Q: What is the starting design, and how does it sit on its target?

A: It is an antibody Fv against the RNA-binding protein KhpA from Actinomycetota. All structures and outcomes here are computed, not measured.

Target: MSDLAPRAHAVLAHLCTSIVDHPDEVSIETVVDGDKAVRFDVSVHNEDMGRVIGRRGRVASAIRTVVNAAGSTEGVSCKVEFID

Starting design: VH: QVQLTESGPGLVAPSQSLSITCTVSGFSLTSYSVHWVRQPPGKGLEWLVVIESDGGTDYNSALKSRLSISKDNSKSQVFLKMNSLQTDDTAMYYCARGYTMSYWGQGTTLTVSS VL: DIELTQSPATLSVTPGDSVSLSCRASQSIDDELHWYQQKSHESPRLLIKYASLRESGIPSRFSGSGSGTDFTLSINSVETEDFGMYFCQQQDSLPYTFGGGTKLEIK

Co-folded model of the target and the binder:
């Protein structure tokens, strides 16, 4: 099911693993959210949550923007949730 | 389980200063931000301040001259200090965890009255 | 400061009705708009984050839409437990601000 938006998934994985201190703890679950819509549920090491969110949420916002843009090239609406 | 609990003096006279404490459990203050939000009786919500996991802070500019926020990570406590209290500072004061404020305390009432 | 204008101020409905609550921002806030429910004598409860992402544990009858300046919270088939206040909140620009609220009440 990651086949719906493989570029968006790859972009998300790259961004998250590049930002965190524990890249081996990054986990992305793809949840089908409609015919051409997915939600990526991202889990990271708890010490890395601040890194993926960033001050004023700016890192998370940037990640969501880039991933949605990648999804648009695949005709898929992509949402990103960082799981607590 | 994630919990936040506010505590404060309840009743304070005008012009005095107070400190309100948010005690947290089920998470580390080094991993999550904490916000303070207030709500006057029968009215809407006003965001006050945030302290980030790294200790950085951002204040509501309308109140910045009277507010300060700090935390003690080892005690799992966040402190809100407020100077020059006036009667219109009477409100329920909440602390909330996370950028999107997904967990809230039950609130503590502050009444500013002579 | 970004002003959030919620309408209507009060919405009187019968259980089973479907409703939409409006939140309009004074400038673009992209998708940095969150929706809260607050019942009498309770703390706010996060319902929807980033305009459209339902928080874990929130019933599927709640949904959010919009971006930029115009946002909508929809409740399909209102239940008796849904009556209360609904606030929108933006986190695009400091200070973070809340709307004035919409009261959902039984007709």
């Amino acid at each position: 099911m990651s086949d719906l938006a493989p570029r968006a998934h790859a972009v998300l994985a790259h961004l998250c693993t590049s930002i965190v201190d524990h890249p081996d703890e990054v986990s992305i679950e793809t949840v089908v959210d409609g015919d051409k819509a997915v939600r990526f549920d991202v889990s990271v090491h708890n010490e890395d949550m601040g890194r993926v969110i960033g001050r004023r949420g700016r890192v998370a916002s940037a990640i969501r923007t880039v991933v949605n843009a990648a999804g648009s090239t695949e005709g898929v609406s992509c949402k990103v949730e960082f799981i607590d | 389980q994630v919990q936040l609990t506010e505590s404060g003096p309840g009743l304070v006279a005008p012009s005095q200063s107070l400190s309100i404490t948010c005690t947290v459990s089920g998470f580390s203050l080094t991993s999550y931000s904490v916000h303070w939000v207030r709500q006057p009786p029968g009215k809407g919500l006003e965001w006050l301040v945030v302290i980030e996991s790294d200790g950085g802070t951002d204040y509501n500019s309308a109140l910045k001259s009277r507010l300060s926020i700090s935390k003690d990570n080892s005690k799992s406590q966040v402190f809100l200090k407020m100077n020059s209290l006036q009667t219109d500072d009477t409100a329920m004061y909440y602390c909330a965890r996370g950028y999107t404020m997904s967990y809230w305390g039950q609130g503590t009432t502050l009444t500013v009255s002579s | 400061d970004i002003e959030l204008t919620q309408s209507p101020a009060t919405l009187s409905v019968t259980p089973g009705d479907s409703v939409s609550l409006s939140c309009r921002a004074s400038q673009s806030i992209d998708d940095e708009l969150h929706w809260y429910q607050q019942k009498s004598h309770e703390s706010p409860r996060l319902l929807i984050k980033y305009a459209s992402l339902r928080e874990s544990g929130i019933p599927s009858r709640f949904s959010g839409s919009g971006s930029g300046t115009d946002f909508t919270l929809s409740i399909n088939s209102v239940e008796t437990e849904d009556f209360g206040m609904y606030f929108c909140q933006q986190q695009d620009s400091l200070p973070y601000t809340f709307g004035g609220g919409t009261k959902l009440e039984i007709k």

Numbering is sequential along each chain. H: marks the heavy chain, L: the light chain, and unprefixed residues are the target's. The heavy chain meets the helix around Met49, the loop carrying Arg55 and Arg56, and Asp84. The light chain covers helical Arg64 and strand residues Arg39, Lys79 and Glu81.

Q: Does combining H:Tyr103 to Thr, L:Asp31 to His, L:Leu53 to Val and L:Leu94 to Ile leave affinity intact?

A: No, predicted affinity drops sharply, and no reliable pose emerges. Originally L:Asp31 pairs with Arg64, L:Leu53 rests against Arg39 and Lys79, L:Leu94 lies against Arg56, and H:Tyr103 grazes Asp84. Lost charge or altered packing could be responsible.

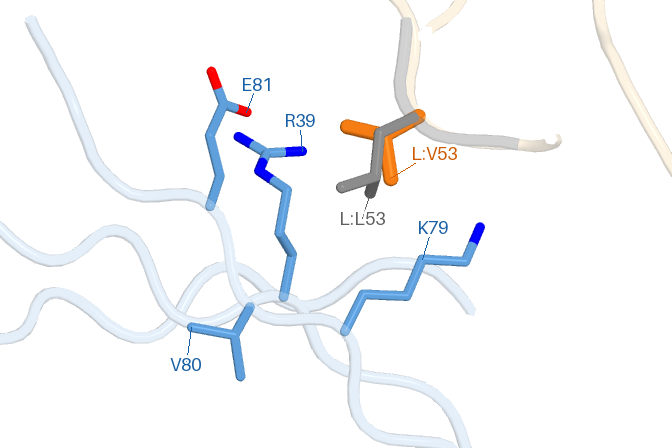
L:Leu53 to Val near Arg39, Lys79 and Glu81, overlaid on the earlier pose, with the old side chain gray, the new orange and target residues blue. Only one of the repeated predictions is pictured each time, with dashes for its possible hydrogen bonds; a bond that most other predictions lack is treated as absent in the text.

Q: Tell me what L:Glu32 to Leu does to affinity.

A: It lowers predicted affinity greatly, leaving the pose uncertain. This CDR-L1 glutamate forms a salt bridge with Arg64, which leucine cannot do.

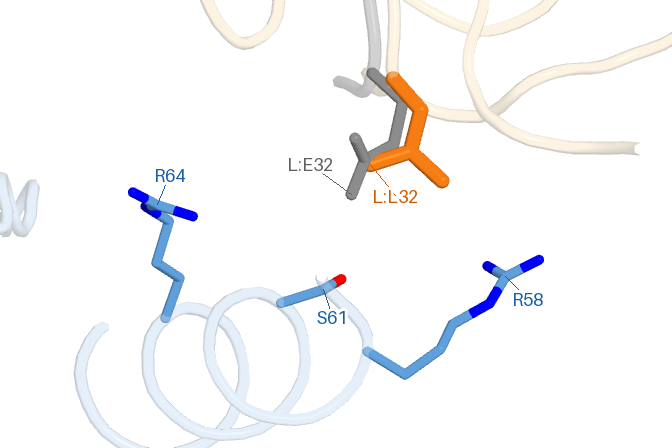
L:Glu32 to Leu beside Ser61 and Arg64.

Q: Summarise the binding consequence of H:Glu52 to Lys.

A: Much reduced binding is predicted, with no settled pose. The CDR-H2 glutamate lies against Arg55, so lysine probably brings repulsion to an already positive loop.

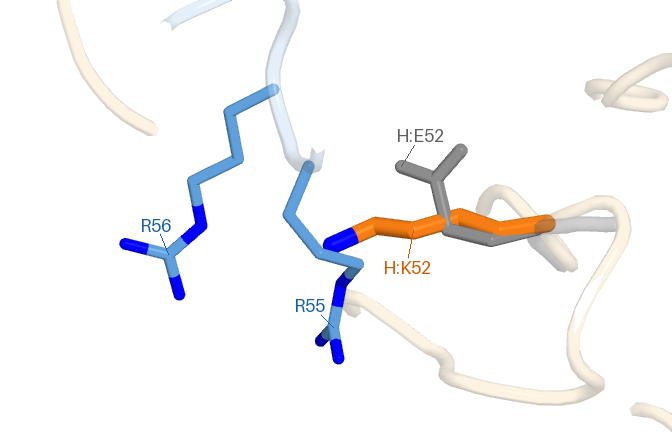
H:Glu52 to Lys near Arg55 and Arg56, overlaid on the earlier pose.

Q: Does the mutant with H:Tyr99 to Gln, H:Tyr103 to Trp, L:Asp31 to Pro and L:Tyr96 to Phe weaken or strengthen association?

A: It weakens it greatly in the prediction, and no dependable pose remains. H:Tyr99 in CDR-H3 originally sits against Ile53, Arg56 and Gly57 and hydrogen-bonds to the Arg56 backbone. H:Tyr103 and L:Tyr96 make only glancing contact. Proline removes an acid facing Arg64 and may distort CDR-L1, but no edit can be singled out.

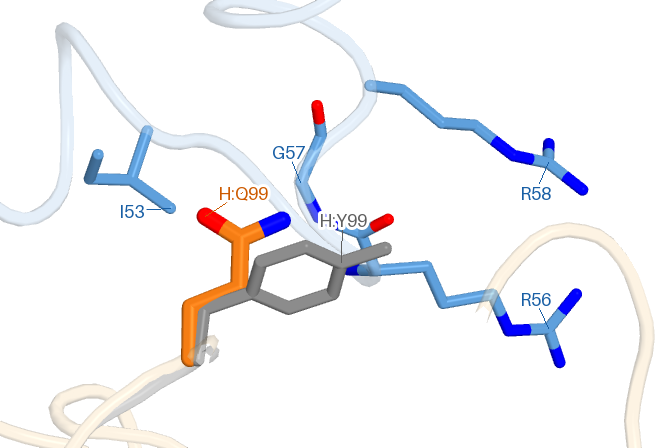
H:Tyr99 to Gln near Ile53, Arg56 and Gly57, overlaid on the earlier pose.

Q: Does affinity survive H:Thr57 to Phe, H:Asp58 to Val, L:Asp31 to His and L:Glu32 to Ser together?

A: No, predicted affinity falls steeply, and the binder cannot be placed reliably. H:Thr57 only brushes Arg55, but H:Asp58 pairs with Arg55 and Arg56, and both light-chain acids with Arg64. Removing so much complementary charge is the likely cause.

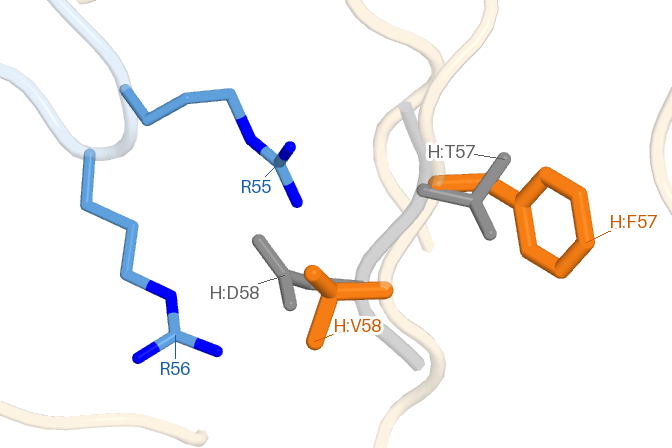
H:Asp58 to Val and H:Thr57 to Phe near Arg55 and Arg56, overlaid on the earlier pose.

Q: What does H:Tyr99 to Met do to affinity?

A: It lowers predicted affinity sharply, with no trustworthy pose. Methionine is hydrophobic but has no side-chain donor, so it probably cannot replace the hydrogen bond to the Arg56 backbone.

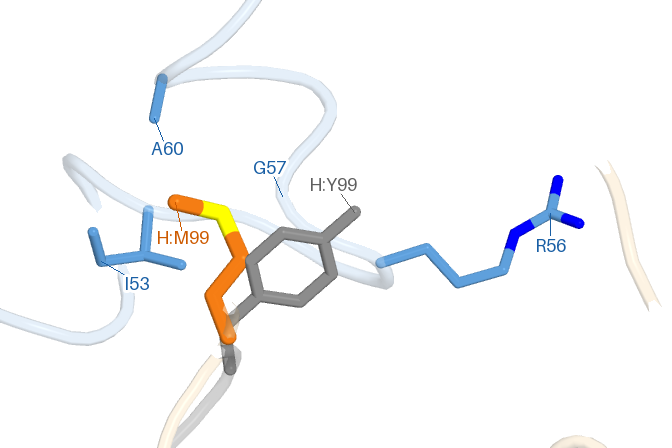
H:Tyr99 to Met beside Ile53, Arg56 and Gly57.

Q: Summarise the binding consequence of H:Asp54 to Asn.

A: Predicted binding is much reduced, and the pose becomes uncertain. This CDR-H2 aspartate has no stable target contact, so contacts do not explain the loss. Its charge may attract nearby Arg55.

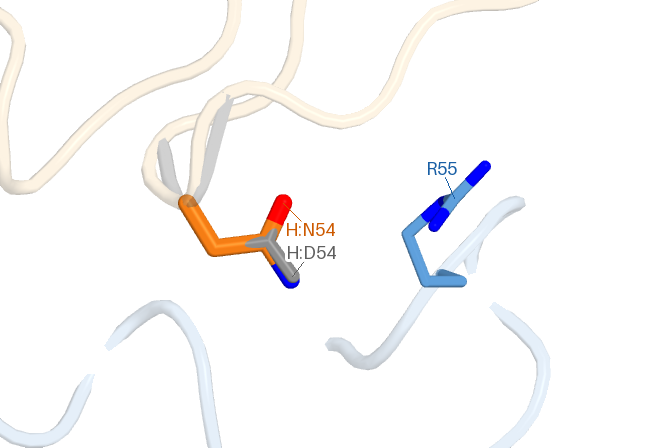
H:Asp54 to Asn near Arg55, overlaid on the earlier pose.

Q: Do H:Ser31 to Leu, H:Tyr32 to Asn, H:Thr57 to Ser and H:Arg97 to Lys together weaken or strengthen association?

A: They weaken the modelled association. H:Leu31 trades a hydrogen bond to the Asn46 backbone for packing against Asn46 and Glu47, while H:Asn32 loses tyrosine's contact with Met49. H:Lys97 keeps the Asp84 salt bridge, and hydrogen bonds appear from the H:Ser57 backbone to Arg55 and from L:Glu32 to Ser61. Uncovering Met49 may outweigh these gains.

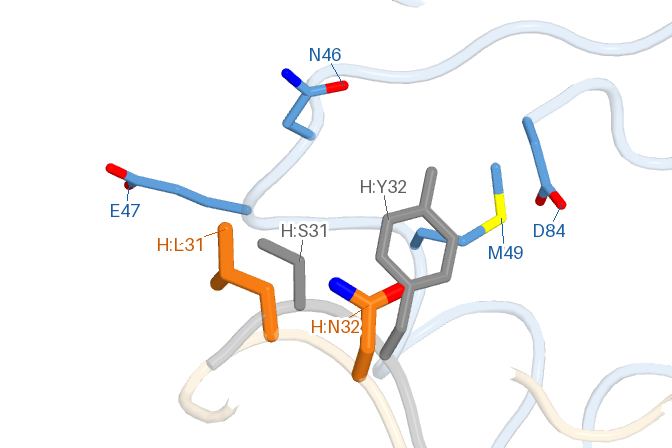
H:Ser31 to Leu and H:Tyr32 to Asn with Asn46, Glu47, Met49 and Asp84.

Q: Does H:Ser102 to Tyr leave affinity intact?

A: No, predicted affinity drops. The CDR-H3 serine just reaches Asp84, whereas tyrosine finds no lasting contact. The ring may be too bulky here.

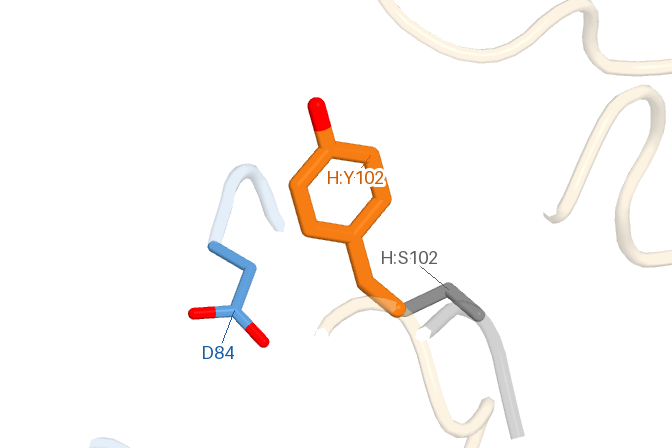
H:Ser102 to Tyr near Asp84.

Q: Tell me what L:Glu32 to Tyr does to affinity.

A: It lowers predicted affinity greatly, with no clear pose. Like leucine, tyrosine gives up the Arg64 salt bridge, suggesting that the charge matters.

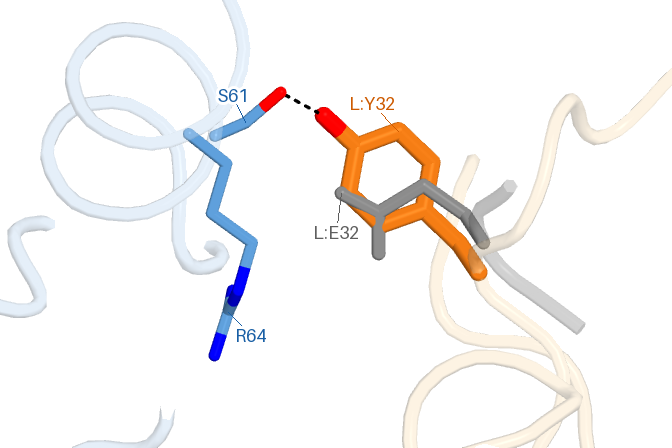
L:Glu32 to Tyr beside Ser61 and Arg64.

Q: Summarise the binding consequence of H:Gly56 to Trp.

A: Enhanced binding is predicted, making this the current lead. Glycine hardly reaches Arg55, while tryptophan packs against it, and a broad aromatic face suits arginine's flat, charged group. Arg55 also switches its salt bridge from H:Asp58 to H:Asp54.

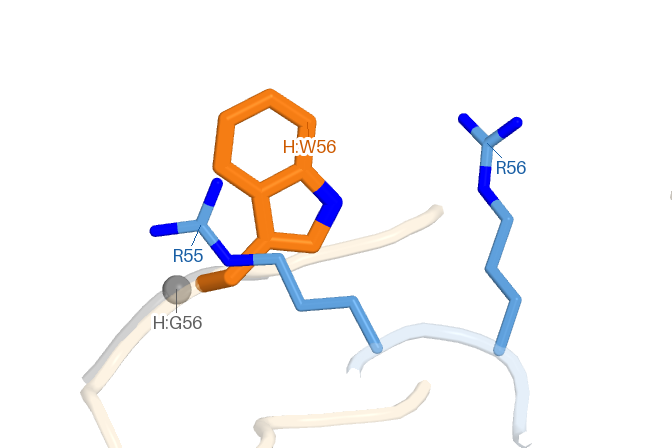
H:Gly56 to Trp beside Arg55 and Arg56.

Q: Does adding H:Ser31 to His weaken or strengthen association?

A: Neither, by prediction, so the current lead stays. Histidine in CDR-H1 exchanges the Asn46 backbone hydrogen bond for packing against Asn46 and Glu47. Meanwhile H:Tyr32 loses its packing with Met49, and H:Glu52 with Arg55. Gains and losses seem to cancel.

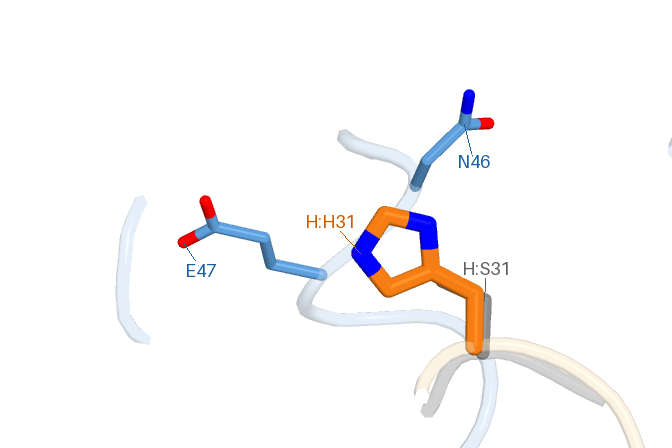
H:Ser31 to His beside Asn46 and Glu47.

Q: Does L:Tyr50 to Asp leave the current lead's affinity intact?

A: No, predicted affinity drops sharply. The CDR-L2 tyrosine lies against Arg64, and aspartate forms a salt bridge there instead. That apparently cannot replace the ring's packing. L:Glu55 also ends up near the like-charged Asp84.

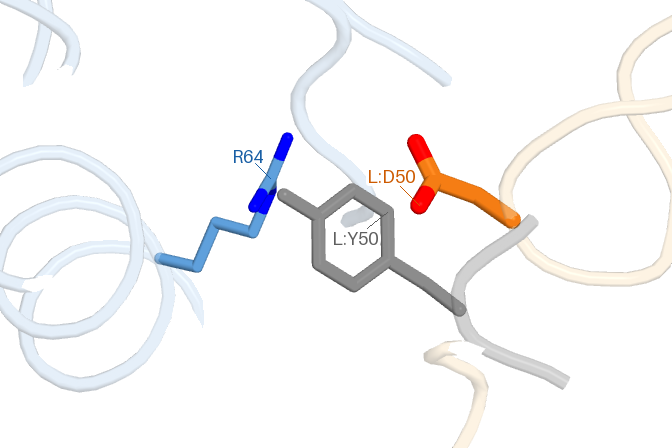
L:Tyr50 to Asp beside Arg64.

Q: What do H:Tyr32 to Gln, H:Trp56 to Leu, L:Tyr50 to Arg and L:Tyr96 to Trp together do to affinity?

A: They lower predicted affinity. H:Gln32 only skims Asn46 and Met49, H:Leu56 still lies against Arg55, and L:Trp96 loses a faint Arg56 contact. L:Arg50 pairs with Glu81 but presses its positive charge against Arg64. Arg55 returns from H:Asp54 to H:Asp58, and H:Ser31 and H:Glu52 lose hydrogen bonds to the target backbone. Repulsion and lost aromatic packing may both contribute.

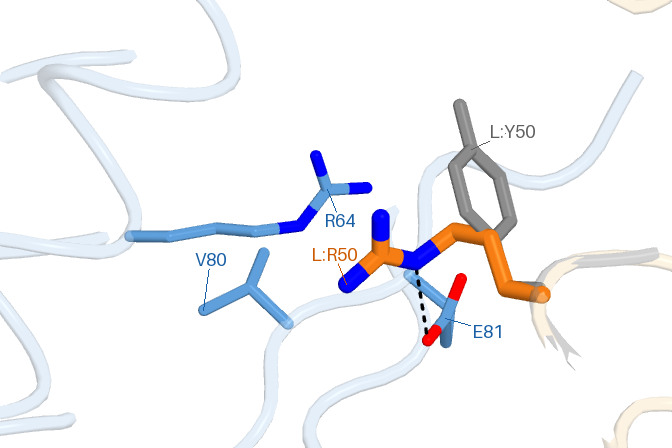
L:Tyr50 to Arg near Arg64 and Glu81, with the old binder overlaid on the new pose.

Q: Summarise the binding consequence of H:Ser53 to Tyr.

A: Predicted binding is enhanced, and this mutant, which keeps H:Trp56, becomes the current lead. The CDR-H2 serine scarcely meets Gly50, whereas tyrosine packs against it. Glycine's lack of a side chain probably lets the ring settle close to the helix.

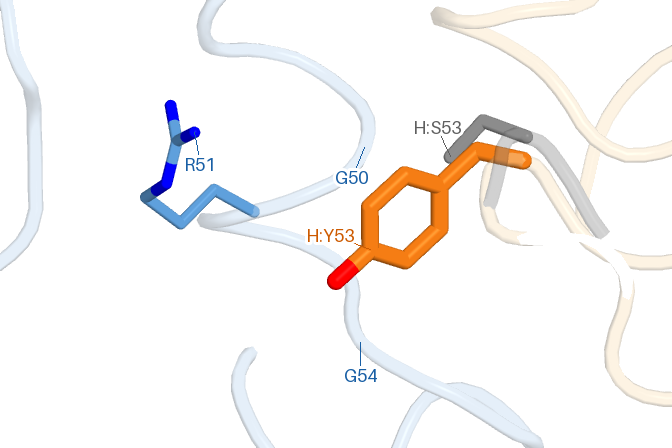
H:Ser53 to Tyr beside Gly50, Arg51 and Gly54.

Q: Do H:Ser31 to His, H:Tyr99 to Gln, H:Ser102 to Asn and L:Asp30 to Gly together weaken or strengthen association?

A: They strengthen the modelled association, and all are carried forward. H:Gln99 keeps tyrosine's packing and its Arg56 hydrogen bond, and also bonds to the Gly57 backbone. H:His31 again swaps the Asn46 hydrogen bond for packing against Asn46 and Glu47, retaining a backbone bond with Gly50. H:Asn102 hydrogen-bonds to Asp84, as serine does in the preceding lead, and H:Tyr32 gains contact with Asp84. L:30 has no stable contact either way.

Glutamine's amide plausibly suits the loop backbone, but it also appears in an earlier, much weaker mutant, and its own effect is never isolated.

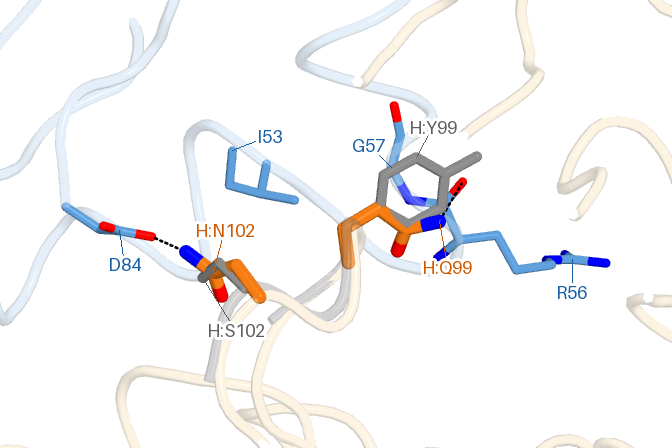
H:Tyr99 to Gln and H:Ser102 to Asn with Ile53, Arg56, Gly57 and Asp84.

Q: Which design comes out best overall?

A: That last mutant, with a confidently modelled interface and far stronger predicted binding than the start. It carries H:His31, H:Tyr53, H:Trp56, H:Gln99, H:Asn102 and L:Gly30.

Final design: VH: QVQLTESGPGLVAPSQSLSITCTVSGFSLTHYSVHWVRQPPGKGLEWLVVIEYDGWTDYNSALKSRLSISKDNSKSQVFLKMNSLQTDDTAMYYCARGQTMNYWGQGTTLTVSS VL: DIELTQSPATLSVTPGDSVSLSCRASQSIGDELHWYQQKSHESPRLLIKYASLRESGIPSRFSGSGSGTDFTLSINSVETEDFGMYFCQQQDSLPYTFGGGTKLEIK

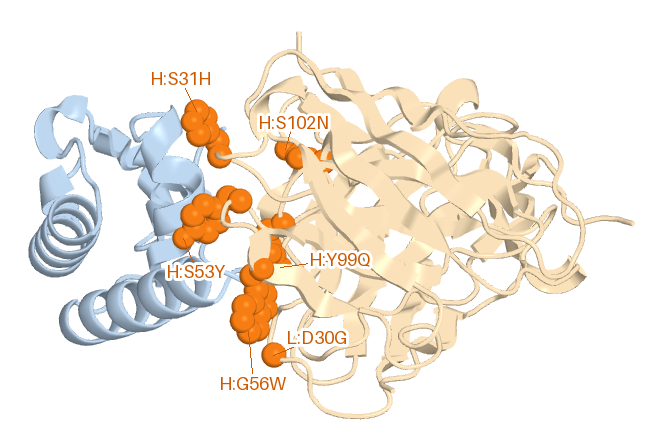
The final complex, with the target pale blue, the binder pale orange and side chains that differ from the start as orange spheres.

Q: What does this target want from a binder?

A: The predictions favor meeting its arginines with both acids and aromatic rings. H:Glu52, H:Asp54, H:Asp58 and H:Trp56 serve Arg55 and Arg56, while L:Glu32 and L:Tyr50 serve Arg64. They also favor a ring at H:53 over Gly50, and a side chain at H:99 that both packs and hydrogen-bonds to the loop backbone. Around Asp84, the best design has a positive charge at H:97 and a compact polar residue at H:102, with H:Tyr32 reaching across to Met49.

The predictions argue against neutralising or reversing the acids at H:52, H:54 and L:32, putting methionine at H:99 or tyrosine at H:102, and giving up the ring at L:50, even for a salt bridge.